Researcher: The target is a Glycoside Hydrolase Family 24 protein from Gigasporaceae: MEPMSSDDALNKFRSKLQTYEQHVRYYVKKSLNNDQFDALVSFAYNVGEEGIKNLANVINTNGFSEVRSKMAEYNKITDKNGAKVISNGLANRRTFEADMFESKITTCPGVSKNCNGGCKK

The starting nanobody is: QVQLVESGGGLVQAGGSLRLSCTASGRQFIFYFYAWFRQAPGKEREFLATVSFGGTPVYYMDSVKGRFTISRDKGKNTVYLQMDSLKPEDTAVYYCTAFRLSRLSPAYWGQGTQVTVSS

Computed backbone of the complex, before any changes:
Amino acid sequence: MEPMSSDDALNKFRSKLQTYEQHVRYYVKKSLNNDQFDALVSFAYNVGEEGIKNLANVINTNGFSEVRSKMAEYNKITDKNGAKVISNGLANRRTFEADMFESKITTCPGVSKNCNGGCKK
Amino acid sequence: QVQLVESGGGLVQAGGSLRLSCTASGRQFIFYFYAWFRQAPGKEREFLATVSFGGTPVYYMDSVKGRFTISRDKGKNTVYLQMDSLKPEDTAVYYCTAFRLSRLSPAYWGQGTQVTVSS
């Protein structure tokens, strides 16, 4: 029995995302940098093909200015009773994906900032 | 440059539990995926589980599914591996890695933490 190497295992996981990478490349007609691409792939993996198609329509029509607000619309889950409820986890994920898309990785100024949980002040 | 730091390893009896943690230095790692690997003596590293930067688990190796749980603190660079129902064959050095989806971006690896499960 031959265990996979660490590089092979990581690349095998990445290949599972090919479908969602293909969706981003197919639907988005604007050029994307690496941060934008990774953010959209993360979004597509989580919300599915219809979600990334809808976001791509906004990008193709209006450019990048509405990406954050469009992503933020995808913040609900269906509970066991069939009702749509807001998920704080999804809302946080949308914010992180939008921050990545906009390349808003902020270095914390000074020693008083809580960089691991986000910057304060 | 400080990279990833694992902790929580140790000696445990079969059937027991351990919780491993891994912390990455730097805010850029907030947008990374995290995975756990392990390497037993004389074997290649094995891929165990992956969590997205949004905190959703996305993969488990079949032999640990249902026994191990990967998780992540929201908005932080700390990931966990909760290991329940441990078996002697789980004995290994456990590594965390942080990576972007693009293969053009380098993956970062921790130094590893030893887990030993006595029968």

Modeller: All the structures and binding effects we discuss are computed, not measured.

Researcher: Numbering each chain sequentially, the first trial changes the binder's tyrosine 59 to valine, in CDR2. What happens?

Modeller: Predicted stability is about the same, so the starting design remains the incumbent. Neither version docks reliably, leaving no contacts to interpret.

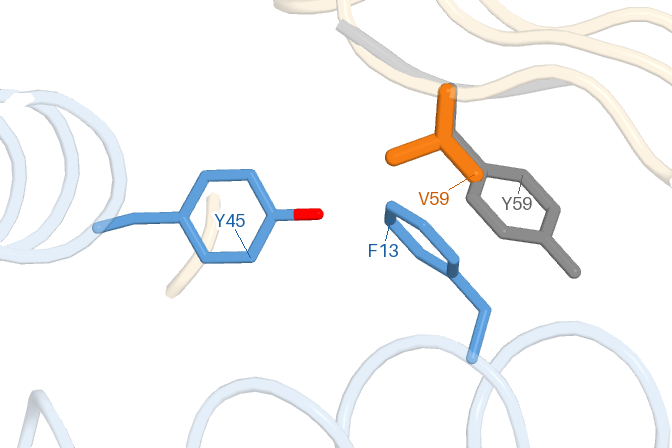
Tyrosine 59 to valine, with the old binder overlaid on the new pose: old side chain gray, new one orange, target Phe13 and Tyr45 blue. Only one of the repeated predictions is pictured each time, with dashes for its possible hydrogen bonds; the text goes by what most predictions agree on, which may be fewer bonds.

Researcher: What about threonine 50 to tyrosine, also in CDR2?

Modeller: It is predicted to be roughly neutral and is not kept. The new ring rests against the target's Phe13, but that contact brings no evident benefit.

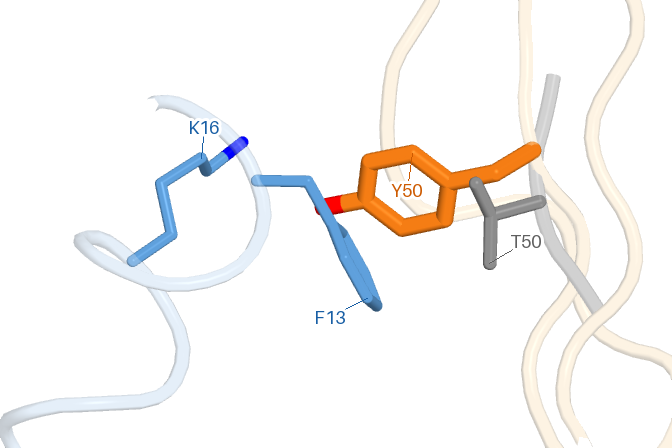
Threonine 50 to tyrosine, with target Phe13 and Lys16.

Researcher: And glycine 54 to tyrosine, in the same loop?

Modeller: This is predicted to stabilize the complex greatly, and it becomes the incumbent. The binder now has a defined pose, with its Tyr54 lying against target Arg93 and Phe96 and hydrogen bonding to the arginine. Glycine has no side chain, so a ring with a polar tip plausibly supplies a missing anchor.

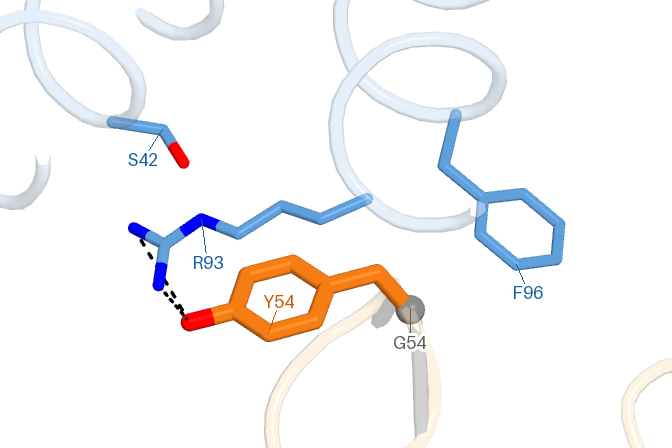
Glycine 54 to tyrosine, with the old binder overlaid on the new pose beside target Ser42, Arg93 and Phe96.

Researcher: With Tyr54 in place, what does glutamine 28 to arginine do in CDR1?

Modeller: The prediction is a more stable complex, so it is carried forward. The glutamine had no lasting partner, whereas arginine forms a salt bridge with target Asp35. That charge pairing apparently outweighs losing the contacts of binder Arg27 with target Ile105 and binder Lys74 with target Phe96.

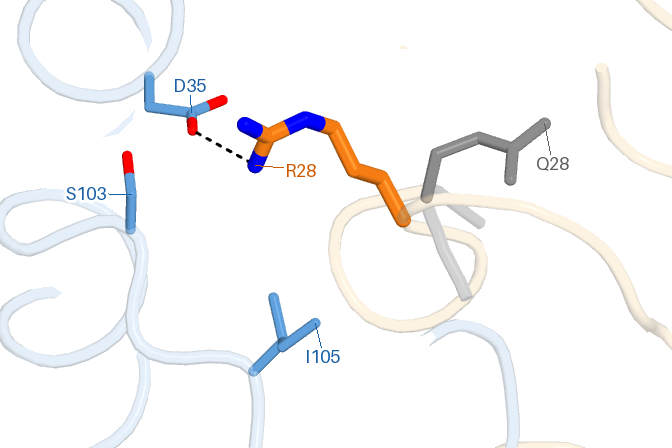
Glutamine 28 to arginine, with target Asp35, Ser103 and Ile105.

Researcher: Further along CDR1, how does phenylalanine 31 to aspartate fare?

Modeller: It is predicted to destabilize the complex severely and is dropped. The ring spans target Asp35, Asp99, Met100, Ser103 and Ile105; aspartate keeps only Met100 and Ile105, and the pose moves. Lost packing is a likely cause, perhaps compounded by repulsion from the target's aspartates.

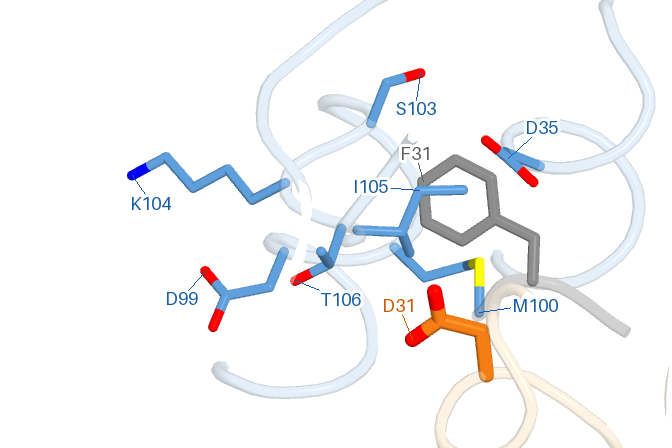
Phenylalanine 31 to aspartate, with target Asp35, Asp99, Met100 and Ile105.

Researcher: What follows from phenylalanine 53 to methionine, in CDR2?

Modeller: Strong destabilization is predicted, and the incumbent stands. Phenylalanine sits against target Ser42, Phe96, Glu97 and Met100, while methionine, in a shifted pose, reaches only Phe96 and Met100. A flexible hydrophobic chain seems a poor replacement for the flat ring.

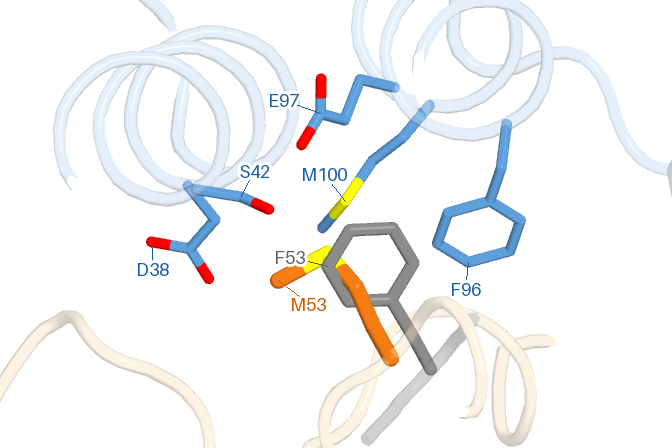
Phenylalanine 53 to methionine, with target Ser42, Phe96, Glu97 and Met100.

Researcher: Suppose tyrosine 54 to phenylalanine comes with phenylalanine 99 to tryptophan, in CDR3?

Modeller: Together they are predicted to destabilize the complex greatly, so neither stays. Binder Phe54 still touches target Arg93 and Phe96 but lacks the hydroxyl for the hydrogen bond. Binder Trp99 meets target Leu10 and Phe13, as its predecessor did. The pose shifts, and either the missing bond or the added bulk could be responsible.

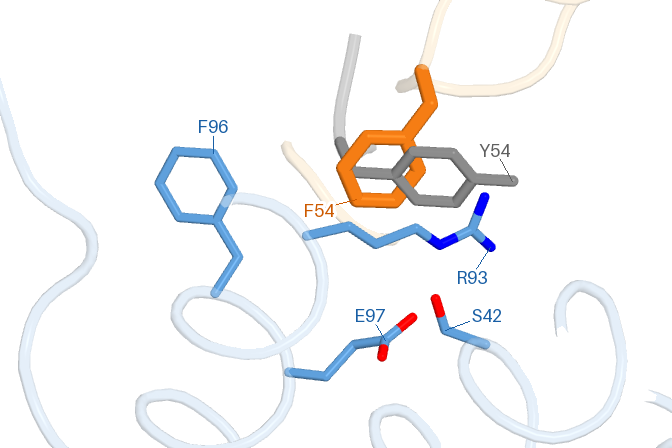
Tyrosine 54 to phenylalanine, with target Arg93 and Phe96.

Researcher: And tyrosine 54 to lysine, paired with arginine 103 to serine in CDR3?

Modeller: The modelled complex is far less stable, and both are discarded. Binder Lys54 keeps target Phe96 and forms a salt bridge with Asp99, but leaves Arg93. The serine rests on target Arg14, which the arginine only grazed. As the binder moves, its Arg28 loses the bridge to target Asp35. The substitutions' effects cannot be separated.

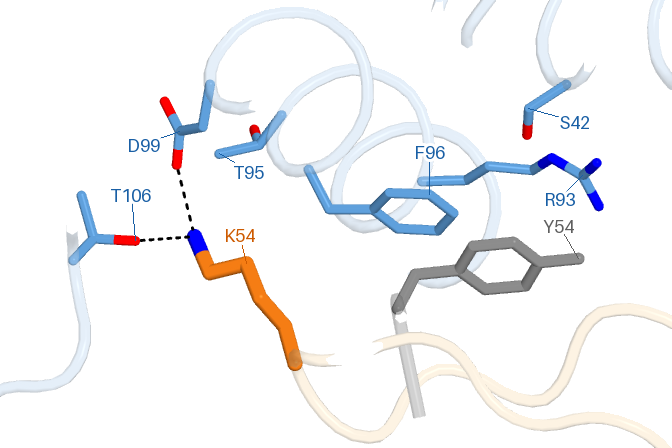
Tyrosine 54 to lysine, with target Arg93, Phe96 and Asp99.

Researcher: What does phenylalanine 53 to tyrosine do?

Modeller: It is predicted to destabilize the complex sharply, so phenylalanine stays. The hydroxyl hydrogen bonds to target Ser42, and the ring retains Phe96, Glu97 and Met100. However, the pose changes, and binder Arg28 and Phe31 both lose target Asp35. Accommodating the hydroxyl may pull CDR1 out of place.

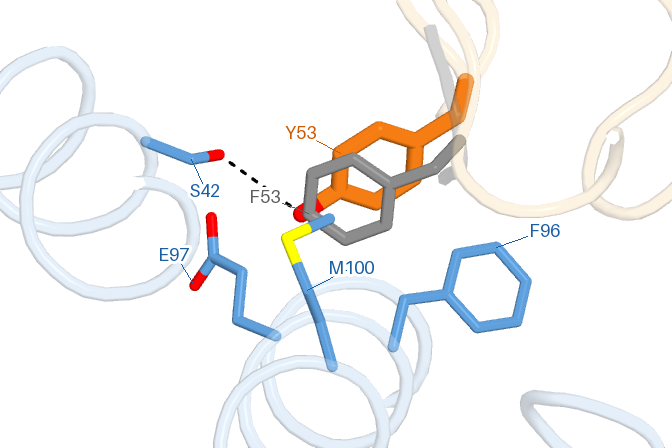
Phenylalanine 53 to tyrosine, with target Ser42, Phe96, Glu97 and Met100.

Researcher: In CDR3, how about arginine 100 to histidine?

Modeller: A large predicted destabilization rules it out. The arginine forms salt bridges with target Asp35 and Asp38, and with histidine the binder has no dependable placement. Shorter and mostly uncharged, histidine probably cannot serve this acidic patch.

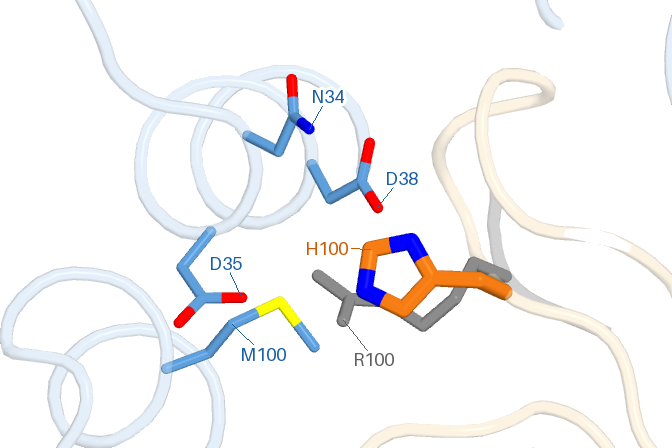
Arginine 100 to histidine, overlaid on the earlier pose beside target Asp35 and Asp38.

Researcher: The next trial combines isoleucine 30 to leucine in CDR1 with leucine 101 to isoleucine in CDR3. What is the result?

Modeller: The pair is predicted to stabilize the complex, and both join the incumbent. Binder residue 30 moves from target Thr107 to Thr106. Binder residue 101 gives up target Phe13 but keeps Leu17, Asp38, Val41 and Ser42. In the adjusted pose, framework Lys74 regains target Phe96. Different branching may improve the fit, though neither substitution can be credited alone.

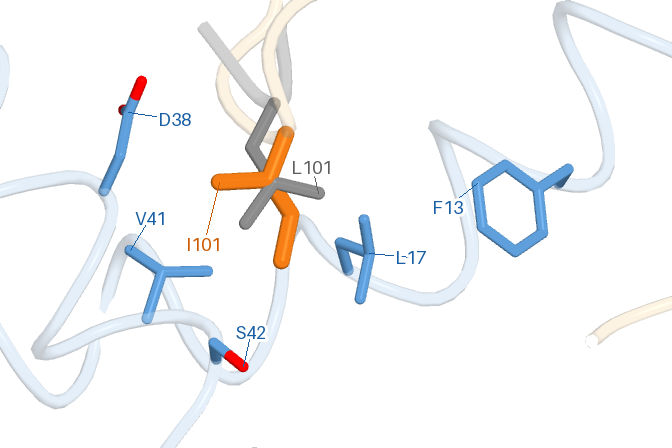
Leucine 101 to isoleucine, with target Phe13, Leu17, Asp38, Val41 and Ser42.

Researcher: From that design, what about phenylalanine 31 to lysine?

Modeller: That is expected to destabilize the complex heavily and is set aside. Lysine makes a salt bridge with target Asp35 but loses Asp99 and Ser103, while binder Leu30 slips off target Thr106. A complementary charge apparently cannot replace the ring's broad surface.

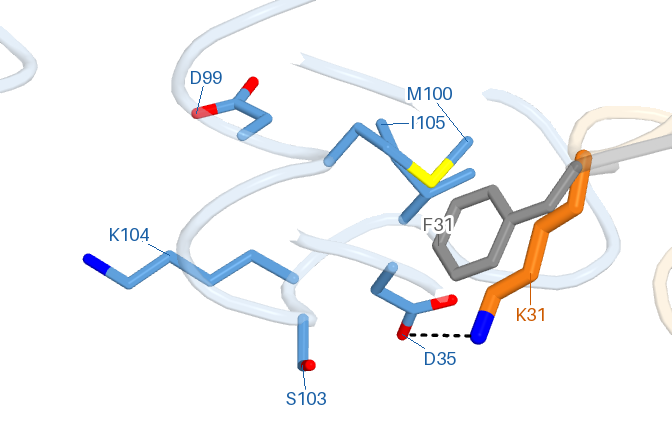
Phenylalanine 31 to lysine, with target Asp35, Asp99, Met100 and Ser103.

Researcher: And if phenylalanine 31 to lysine accompanies tyrosine 54 to aspartate?

Modeller: Predicted stability falls far below that of the incumbent, which stays. Binder Lys31 pairs with target Asp35, and binder Asp54 with target Arg93. Yet target Phe96 loses binder residues 54 and 74, and binder Arg28 loses its bridge. The new salt bridges do not seem to repay removing both rings.

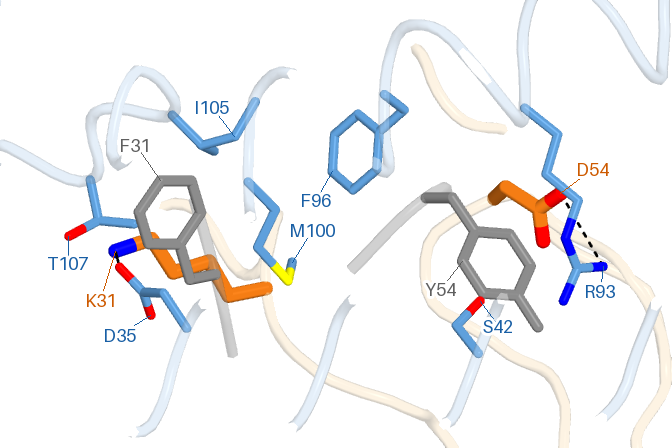
Phenylalanine 31 to lysine and tyrosine 54 to aspartate, with target Asp35, Arg93 and Phe96.

Researcher: What happens with proline 57 to isoleucine, in CDR2?

Modeller: It is predicted to destabilize the complex greatly, so proline is retained. The proline has no persistent target contact, yet the variant cannot be placed with confidence. Contacts do not explain this; proline's rigid backbone may shape the loop carrying binder Phe53 and Tyr54.

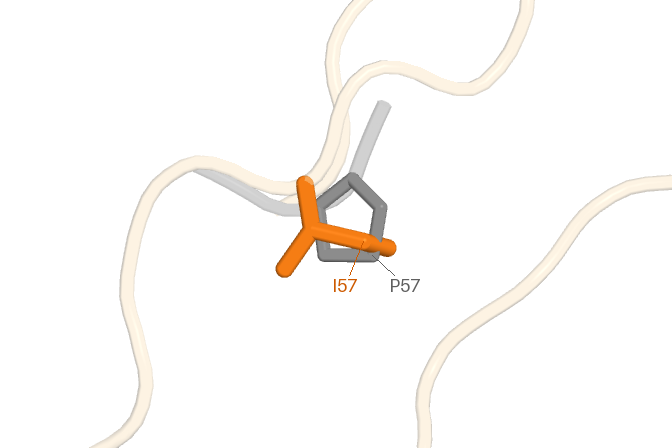
Proline 57 to isoleucine, overlaid on the earlier pose, with no target residue near enough to draw.

Researcher: How does tyrosine 54 to aspartate do alone?

Modeller: Severe destabilization is predicted, and it is rejected. Tyrosine's packing and hydrogen bond at target Arg93 and Phe96 give way to an uncertain pose. This suggests that opposing the arginine's charge is not enough.

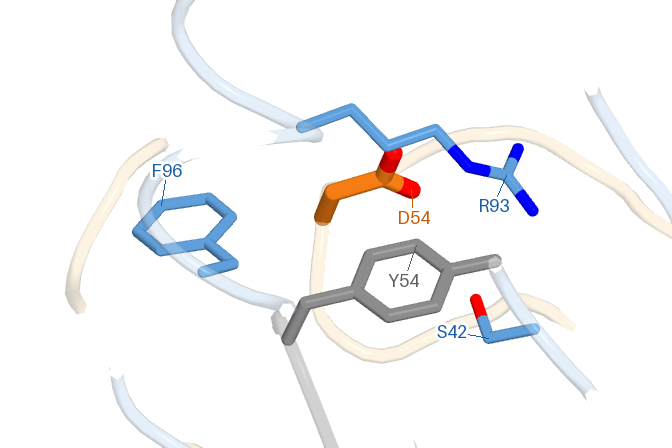
Tyrosine 54 to aspartate, with target Ser42, Arg93 and Phe96.

Researcher: What about phenylalanine 31 to tyrosine?

Modeller: It is predicted to destabilize the complex, leaving the incumbent unchanged. Tyrosine preserves most of the ring's contacts and hydrogen bonds to the backbone of target Lys104 and Ile105, but loses Asp99 as the pose shifts. Those bonds may not cover the cost of fitting in a hydroxyl and stripping its water.

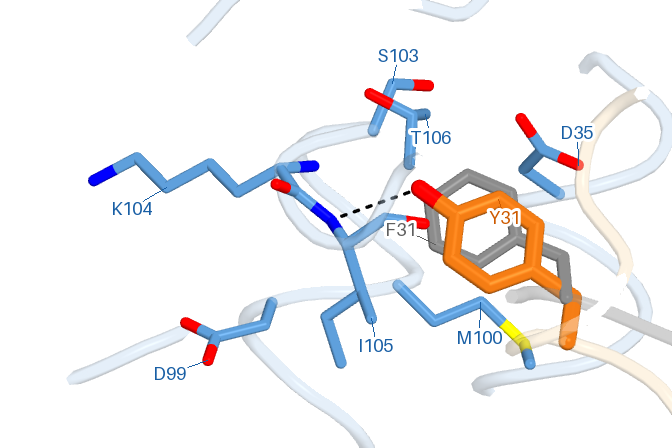
Phenylalanine 31 to tyrosine, with target Asp99, Lys104 and Ile105.

Researcher: And phenylalanine 31 to isoleucine?

Modeller: The computed complex is less stable, so this is not adopted. Of the ring's target partners, only Met100 and Ile105 remain, and binder Tyr54 loses its hydrogen bond to target Arg93. Hydrophobicity without the ring's reach appears insufficient.

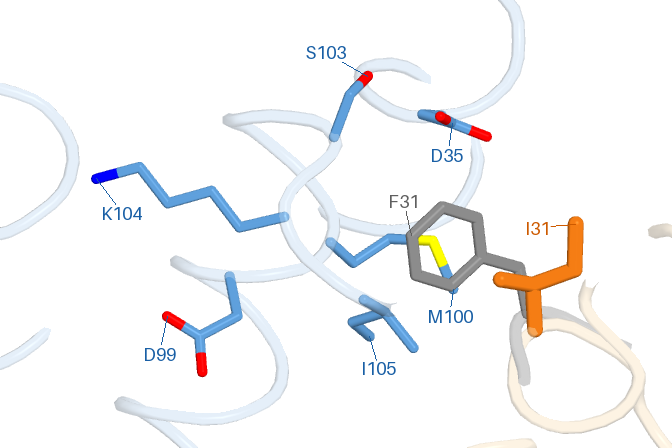
Phenylalanine 31 to isoleucine, with target Asp35, Met100 and Ile105.

Researcher: What does tyrosine 54 to arginine do?

Modeller: It is predicted to destabilize the complex strongly, and tyrosine stays. No trustworthy pose remains to replace the contacts with target Arg93 and Phe96. Repulsion from Arg93 could contribute, but aspartate also fares badly, so losing tyrosine's fit is the likelier shared cause.

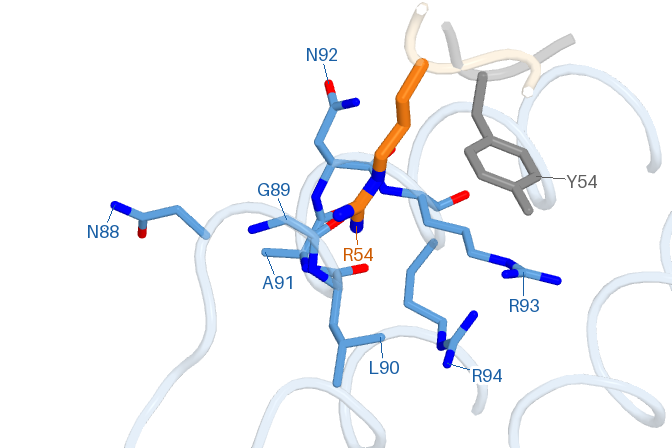
Tyrosine 54 to arginine, overlaid on the earlier pose beside target Asn92, Arg93 and Arg94.

Researcher: Which design is best overall?

Modeller: The one combining glycine 54 to tyrosine, glutamine 28 to arginine, isoleucine 30 to leucine and leucine 101 to isoleucine. Its complex is predicted to be far more stable than the starting one, with moderate confidence in the interface.

Its sequence is: QVQLVESGGGLVQAGGSLRLSCTASGRRFLFYFYAWFRQAPGKEREFLATVSFYGTPVYYMDSVKGRFTISRDKGKNTVYLQMDSLKPEDTAVYYCTAFRISRLSPAYWGQGTQVTVSS

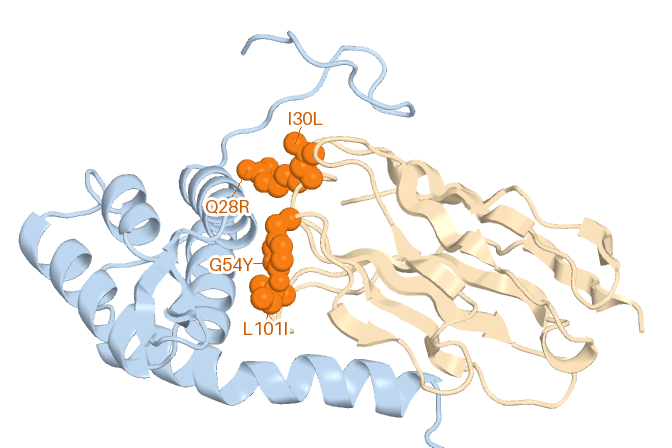
The final complex, with the target pale blue, the binder pale orange and side chains that differ from the start as orange spheres.

Researcher: What does this target want from a binder?

Modeller: The predictions favor aromatic rings around the target helix bearing Arg93, Phe96 and Met100: phenylalanine at binder positions 31 and 53, and tyrosine at 54, where it both packs and hydrogen bonds. They favor arginine at binder position 28 for target Asp35, and at 100 for both Asp35 and Asp38. Binder Leu30 and Ile101 are favored as a pair, the first beside target Thr106 and the second against Leu17 and Val41. Proline is preferred at binder position 57, possibly for loop shape.

They disfavor trading those rings for charged or aliphatic side chains, adding hydroxyls at binder positions 31 and 53, and replacing binder Arg100 with histidine. In these models, a new salt bridge helps where the old side chain had no steady partner, while polar bonds gained at the expense of established packing do not pay.